# Design review: a helical minibinder against a DUF427 domain-containing protein

Target sequence: MFNKPKPIPPAPGQESVWDYPRPPRCEDTDKHIQIIFNGETIVDTRNAKRILETSHPPTYYLPPADINMAYLEQTDQTSFCEWKGRSIYYSLEVNGKQAINVAWAYPNPTAGFAQLKDHIAFYAQPMDACLVDGQQIIPQPGGFYGGWITPDVVGPFKGEPGTMWW

Starting binder sequence: MEEYRAEYLRIKRRAMREYARLSETDRQAQALLDRARANGENDASAREQYAFSRQQLRDVEEYMEMVEREYAELVREYEEAVRASQ

Co-folded model of the target and the binder:
């Protein structure tokens, strides 16, 4: 028996991740994005980009101009995305508290994702708060996915048990 | 069946790369915790970082086990269908 997704019908004002495209689409958003770590605001922006891909909650990529970059330090870690290219990683340190390799960016993204250049995405779990329009997000399951779940986005979401074919 | 095998291999390779990457982060988090303790420093922050890296690794390990289990089930179902059509 195949485990097929059963998309949740979106209510007015909601969006379904099953209506997102594959290959992924990058779009601008004016949602208010805030990230708090060890009592300090790391990010405060209405100029984010977000990546939309079938079965995945959106991943938010934040412009360096709206990030307190003094708290970030690039590390030697990299990864590879077949769509976006090679990433770099950052650790975060605020007043002696660290979060290692918790953010990433694509300094040389592929042509289809050129608008993501130097925008930084964050894992939410280590942060004190990650807010979208004032609402604390729920991180996407699966250990390495970076999607942020908000009440206006409905699944089911890739990363839970039984979702490998999604 | 070839398309399913190709997709399985892509999923497995990605998970293995992520596991290797996260294992390095976990090693660094463990080293920070060990250093704080050896120096008699407050280790609360290092413990939180280590707990996060441990959880990421556990999540990837569970994902990899699920991938193997689901692919094995798919193969078994395919083989049964082939036999039934003979």
């Amino acid at each position: 028996m195949f485990n097929k997704p059963k998309p949740i019908p979106p209510a007015p004002g909601q969006e379904s991740v099953w209506d997102y495209p594959r290959p992924p689409r990058c779009e601008d958003t004016d949602k208010h994005i805030q990230i708090i770590f060890n009592g300090e605001t790391i990010v405060d922006t209405r100029n984010a980009k977000r990546i939309l891909e079938t079965s995945h909650p959106p991943t938010y990529y934040l412009p360096p101009a709206d990030i307190n970059m003094a708290y970030l330090e690039q590390t030697d870690q990299t990864s590879f995305c077949e769509w976006k290219g090679r990433s770099i990683y950052y650790s975060l340190e605020v007043n002696g508290k660290q979060a290692i390799n918790v953010a990433w960016a694509y300094p040389n993204p592929t042509a289809g994702f050129a608008q993501l250049k130097d925008h930084i995405a964050f894992y939410a779990q280590p942060m004190d708060a990650c807010l979208v329009d004032g609402q604390q997000i729920i991180p996407q399951p699966g250990g390495f996915y970076g999607g942020w779940i908000t009440p206006d986005v409905v699944g089911p979401f890739k990363g839970e048990p039984g979702t490998m074919w999604w | 069946m070839e398309e399913y095998r190709a997709e399985y291999l892509r999923i497995k390779r990605r998970a293995m790369r992520e596991y290797a990457r996260l294992s390095e982060t976990d090693r660094q988090a463990q080293a920070l915790l060990d250093r704080a303790r050896a120096n008699g420093e407050n280790d609360a922050s290092a413990r939180e970082q280590y707990a996060f890296s441990r959880q990421q690794l556990r999540d990837v390990e569970e994902y990899m086990e699920m991938v193997e289990r689901e692919y094995a089930e798919l193969v078994r179902e395919y083989e049964e269908a082939v036999r039934a059509s003979q």

The 86-residue binder lays two helices across strands and loops of the DUF427 protein. The site includes a polar patch around target Q77 and Y89, the K97–N101 segment, a central surface formed by Y123, Q125, P126, G143 and F144, and the C-terminal loop bearing M164 and W165.

All structures and binding outcomes here are computational estimates, and none has been measured. Each variant is compared with its parent sequence, the best design at that point.

## 1. R21F and V60N

Binder R21 hydrogen-bonds to target Q77, Y89 and Y123, while V60 rests against target G143. Together, these substitutions seem to hurt predicted binding severely. No reliable pose emerges, so the new contacts are unknown. Phenylalanine cannot reproduce arginine's side-chain hydrogen bonds, a plausible cause, though V60N may contribute.

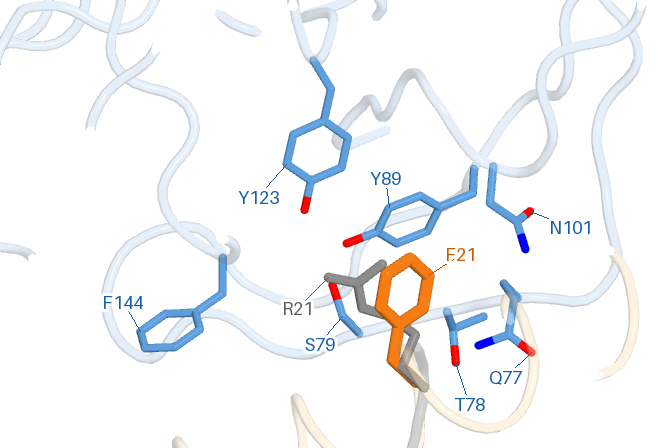
R21F near target Q77, Y89 and Y123, with the old side chain gray, the new one orange and target residues blue. The close-ups each come from a single predicted structure, whose polar contacts are dashed; only those that persist from model to model count as bonds in the text.

## 2. I11R and S45N

I11, on the first helix, touches target M164; S45, on the second, touches target K97. The variant is predicted to bind more strongly and becomes the parent sequence.

R11 hydrogen-bonds to the backbone of target M164 and W166 and lies against M164 and W165, despite nearby positive charges on target R22 and K158. N45 keeps the K97 contact and bonds to the backbone of target Q98. The added backbone bonds probably help, but neither substitution can take sole credit.

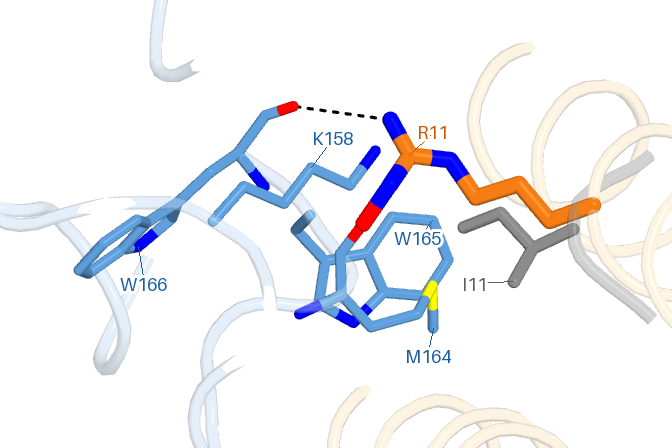
I11R with target K158, M164, W165 and W166.

## 3. F52L and Q56M

F52 sits against target Y123, Q125 and P126, and Q56 hydrogen-bonds to the backbone of target G143. Per the model, binding moves sharply downward. L52 no longer reaches Y123, and M56 touches it instead, giving up the backbone bond. Binder R21 and T25 also lose their bonds to target Q77. Generic hydrophobic contact appears a poor replacement for the ring and amide together.

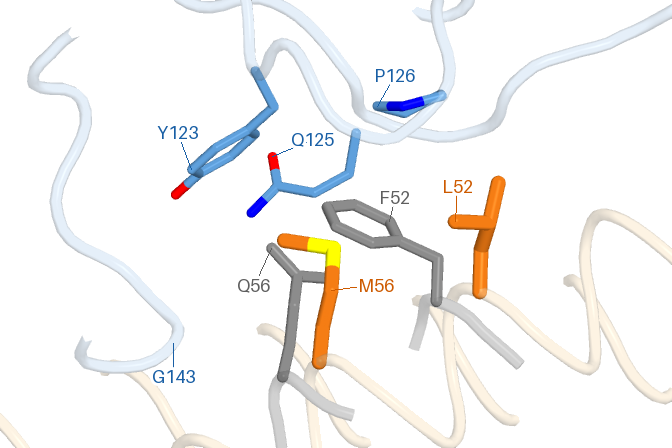
F52L and Q56M with target Y123, Q125, P126 and G143.

## 4. D59E and Y63F

D59 contacts target G142 and bonds to the G143 backbone, while Y63 meets target F144 and M164. The substitutions seem not to matter for predicted binding, so the parent sequence stays. E59 preserves the aspartate's contacts, and F63 keeps F144 but leaves M164. Retaining a carboxylate and an aromatic ring may be sufficient here.

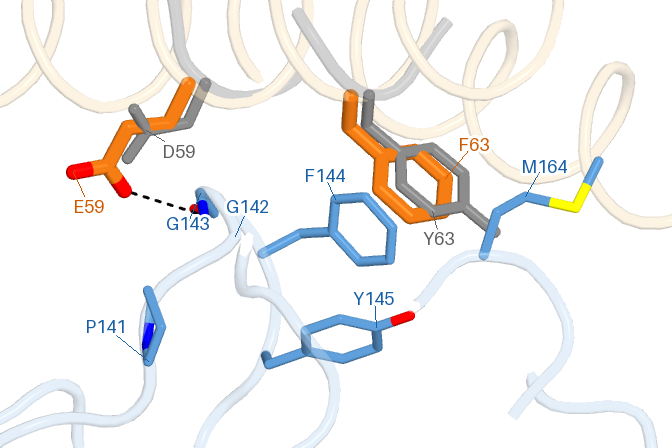
D59E and Y63F with target G142, G143, F144 and M164.

## 5. Q49A and Y63F

Q49 hydrogen-bonds to the backbone of target Q98 and I100; Y63 lies against target F144 and M164. This variant seems to bind about as strongly as the parent sequence in the model. A49 only grazes I100, while F63 keeps both neighbors. The contacts do not explain why losing the glutamine's bonds costs so little.

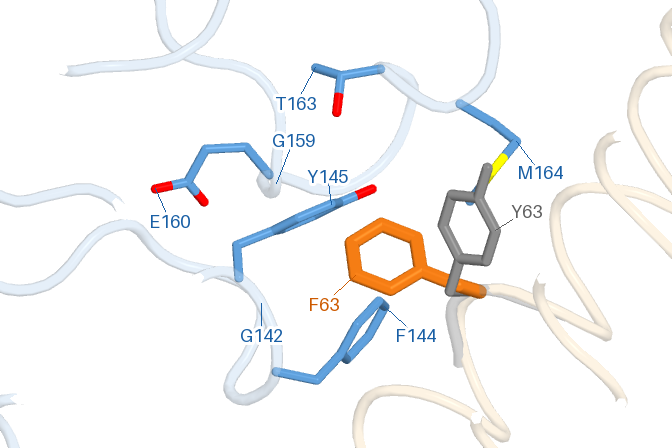
Y63F with target F144, Y145 and M164.

## 6. Q28R and Q56W

Q28 lightly brushes target I100 and N101, and Q56 bonds to the target G143 backbone. Modelled binding moves downward. R28 forms a salt bridge with target D76, and W56 leans on target P126 and G143 without the hydrogen bond. Binder R21 and T25 again lose their bonds to target Q77, suggesting that the new contacts do not repay the lost polar ones.

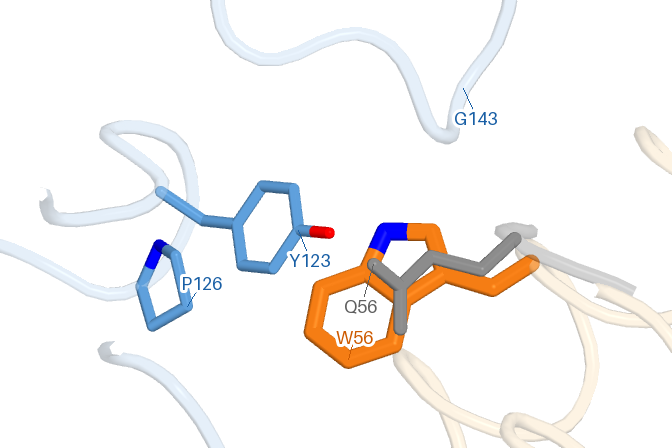
Q56W with target Y123, P126 and G143.

## 7. N45H and F52N

N45 touches target K97 and bonds to the Q98 backbone; F52 covers target Y123, Q125 and P126. The pair seems to hurt predicted binding badly, and the binder cannot be placed with confidence. Putting a small polar amide in place of the ring likely removes important packing, although H45 may share responsibility.

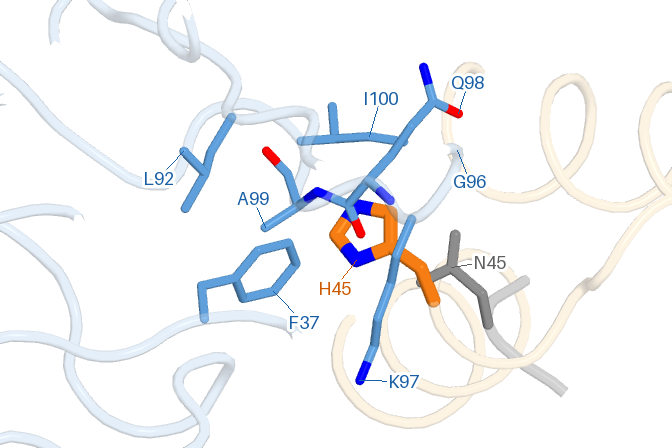
N45H, overlaid on the earlier design's pose, with target K97, Q98 and I100.

## 8. E70S and E77S

E70 bonds to the backbone of target G162 and contacts M164 and W165, whereas binder E77 scarcely reaches target F2. The variant is expected to bind about as strongly as the parent sequence. S70 loses the bond but touches target F2, M164 and W165; S77 skims target M1. Neither acidic side chain appears essential.

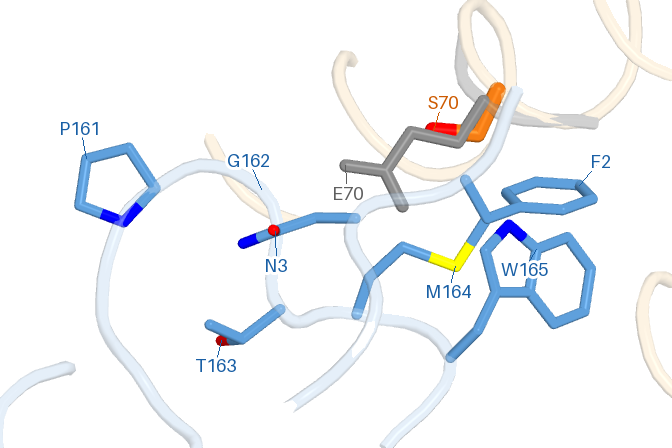
E70S with target F2, G162, M164 and W165.

## 9. Y8F and L32P

Y8 makes only glancing contact with target W165, as L32 does with target Q98 and I100. Per the model, binding falls. Both replacements keep those marginal contacts, while binder E70 loses target G162 and binder L74 loses target W165. Proline may disturb the first helix, but its effect is not separated from that of Y8F.

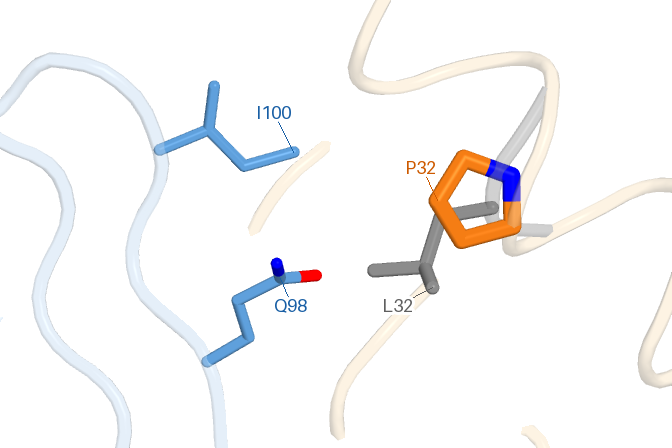
L32P with target Q98 and I100.

## 10. Y4W and V60K

Y4 rests on target W165, and V60 on target F144. These substitutions seem to make little difference to predicted binding. W4 only brushes W165, K60 finds no stable partner, and binder Q56 and D59 lose their bonds to target G143. Both positions appear tolerant, and the G143 bonds may be dispensable.

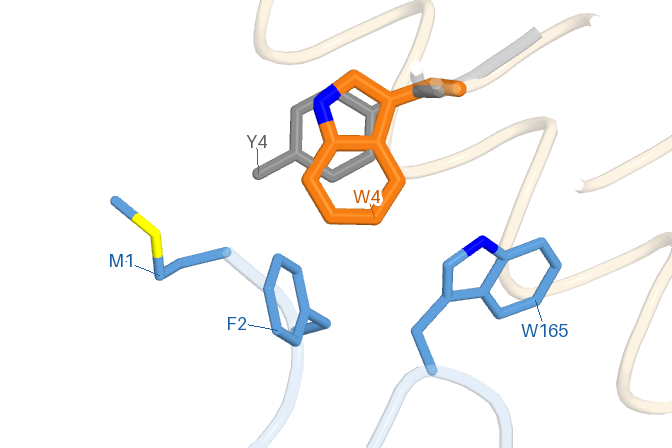
Y4W with target M1, F2 and W165.

## 11. N45D and Q49N

N45 bonds to the target backbone at Q98, and Q49 at both Q98 and I100. Predicted affinity seems about equal to that of the parent sequence. D45 retains only target K97, and N49 only the I100 bond. An acid beside that lysine might offset the lost Q98 bonds, though no salt bridge appears.

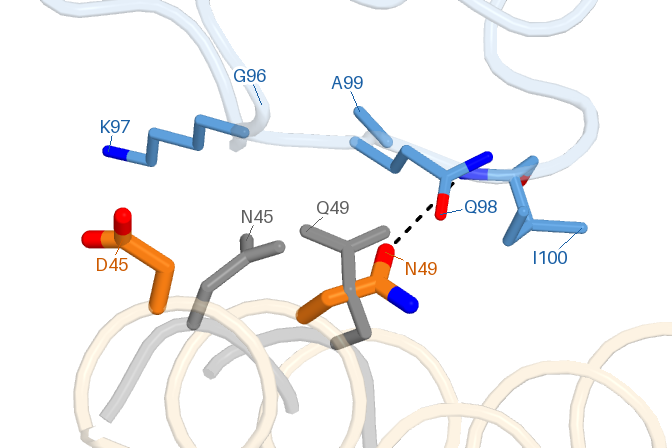
Q49N and N45D with target K97, Q98, A99 and I100.

## 12. Q28E and Y63F

Q28 sits at the fringe of target I100 and N101; Y63 contacts target F144 and M164. Computed binding moves neither up nor down. E28 settles against I100, and F63 keeps only F144. The tyrosine hydroxyl again looks unnecessary.

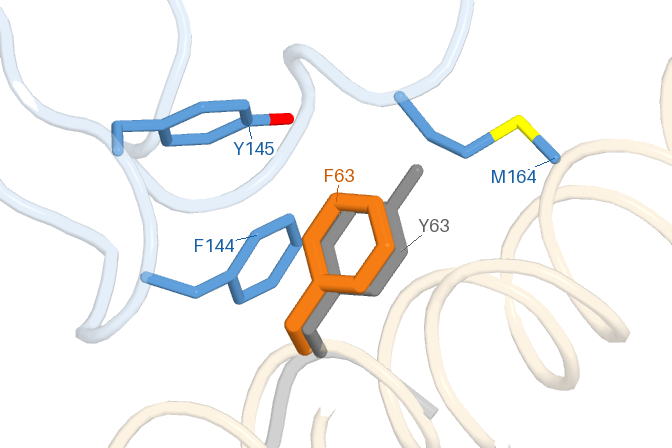
Y63F with target F144, Y145 and M164.

## 13. R10P and F52I

R10 forms a salt bridge with target E82, and F52 spans target Y123, Q125 and P126. The substitutions seem to weaken predicted binding. P10 has no lasting target contact, I52 misses Y123, and binder Q56 and D59 lose their bonds to target G143. The lost salt bridge, a proline within a helix and reduced packing could all contribute.

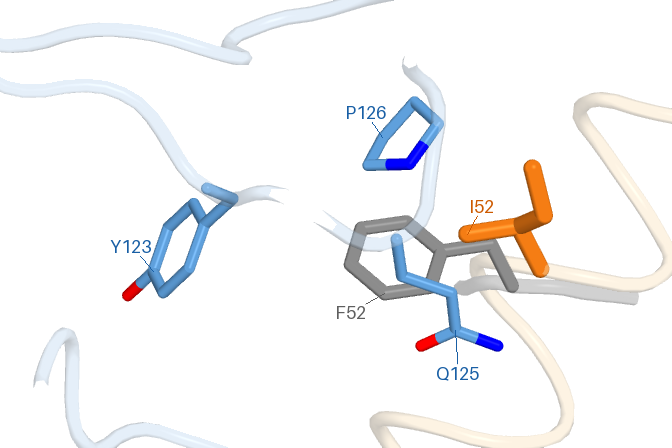
F52I with target Y123, Q125 and P126.

## 14. N42D and N45D

N42, in the binder's loop, has no consistent target contact, while N45 engages target K97 and Q98. The variant is predicted to bind about as well as the parent sequence. D42 remains unengaged, and D45 keeps K97 but loses Q98. That backbone bond seems optional, at least with aspartate here.

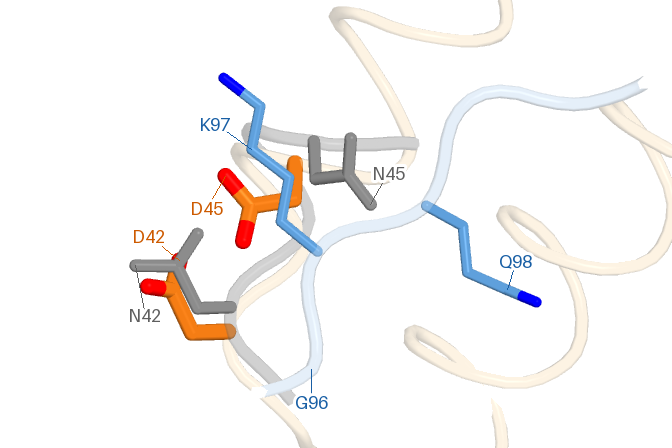
N45D and N42D with target G96, K97 and Q98.

## 15. F52Q and V60F

F52 lies on target Y123, Q125 and P126, and V60 adjoins target F144. Per the model, binding drops steeply, and no dependable pose is available to inspect. The result fits a need for the ring at position 52, though added bulk at position 60 could also interfere.

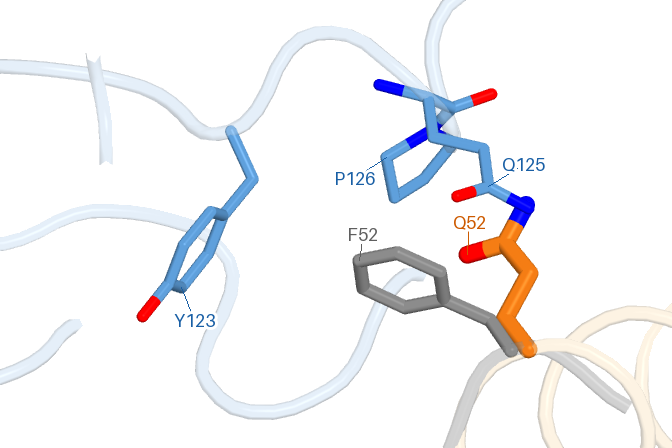
F52Q, overlaid on the earlier design's pose, with target Y123, Q125 and P126.

## 16. Q49N and M66E

Q49 bonds to the backbone of target Q98 and I100; M66 lies along target P161, G162 and M164. The pair seems to help predicted binding, and this variant becomes the parent sequence.

N49 preserves both bonds and sits against I100. E66 keeps contact with G162 and M164 and takes over the G162 backbone bond from binder E70. Binder R17 also gains contact with target F80. Glutamate may suit the loop's exposed backbone, but M66E is never tested alone.

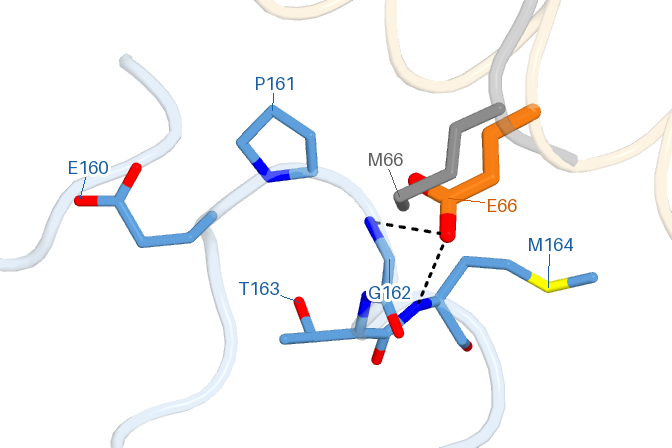
M66E with target P161, G162 and M164.

## 17. R11I and N45D

R11 now bonds to the backbone of target M164 and W165, close to positively charged K158. N45 bonds to the target Q98 backbone. Modelled binding seems about as strong as for the parent sequence, which is retained. I11 rests against M164 and W165, while D45 touches only target K97. Hydrophobic packing and reduced charge repulsion may balance the lost hydrogen bonds.

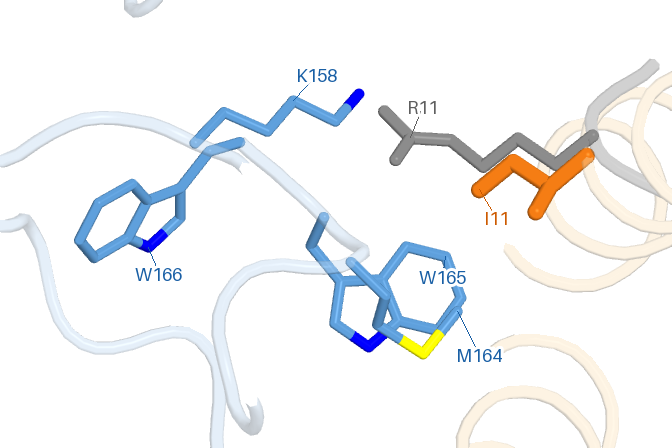
R11I with target K158, M164, W165 and W166.

## The resulting design

The best design is variant 16, carrying I11R, S45N, Q49N and M66E. Its predicted binding is far better than the starting design's, and its interface is modelled with confidence.

Final sequence: MEEYRAEYLRRKRRAMREYARLSETDRQAQALLDRARANGENDANARENYAFSRQQLRDVEEYMEEVEREYAELVREYEEAVRASQ

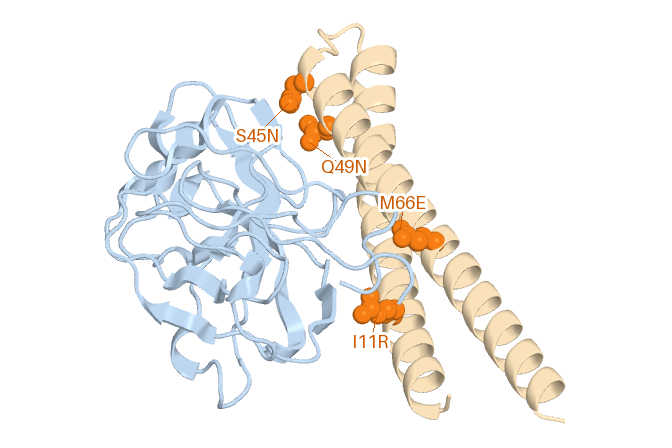
The final complex, with the target pale blue, the binder pale orange and side chains that differ from the start as orange spheres.

## What this target wants

The predictions most consistently favor phenylalanine at binder position 52, against target Y123, Q125 and P126. Every variant replacing it fares worse, although each carries a second substitution. With less evidence, they favor keeping R21 for its hydrogen bonds to target Q77, Y89 and Y123, and glutamine over a large hydrophobic residue at position 56.

The predicted gains come with polar side chains that reach the target backbone: R11 and E66 at the C-terminal loop, and N45 and N49 at target Q98–I100. These arrive in pairs, and positions 11, 45 and 49 accept alternatives. Position 63 takes either tyrosine or phenylalanine against target F144, while positions 4, 42, 70 and 77 tolerate the changes tried.

Overall, the predictions favor preserving the aromatic center and adding backbone hydrogen bonds on either side, while avoiding aliphatic or polar replacements for F52 and prolines in the first helix.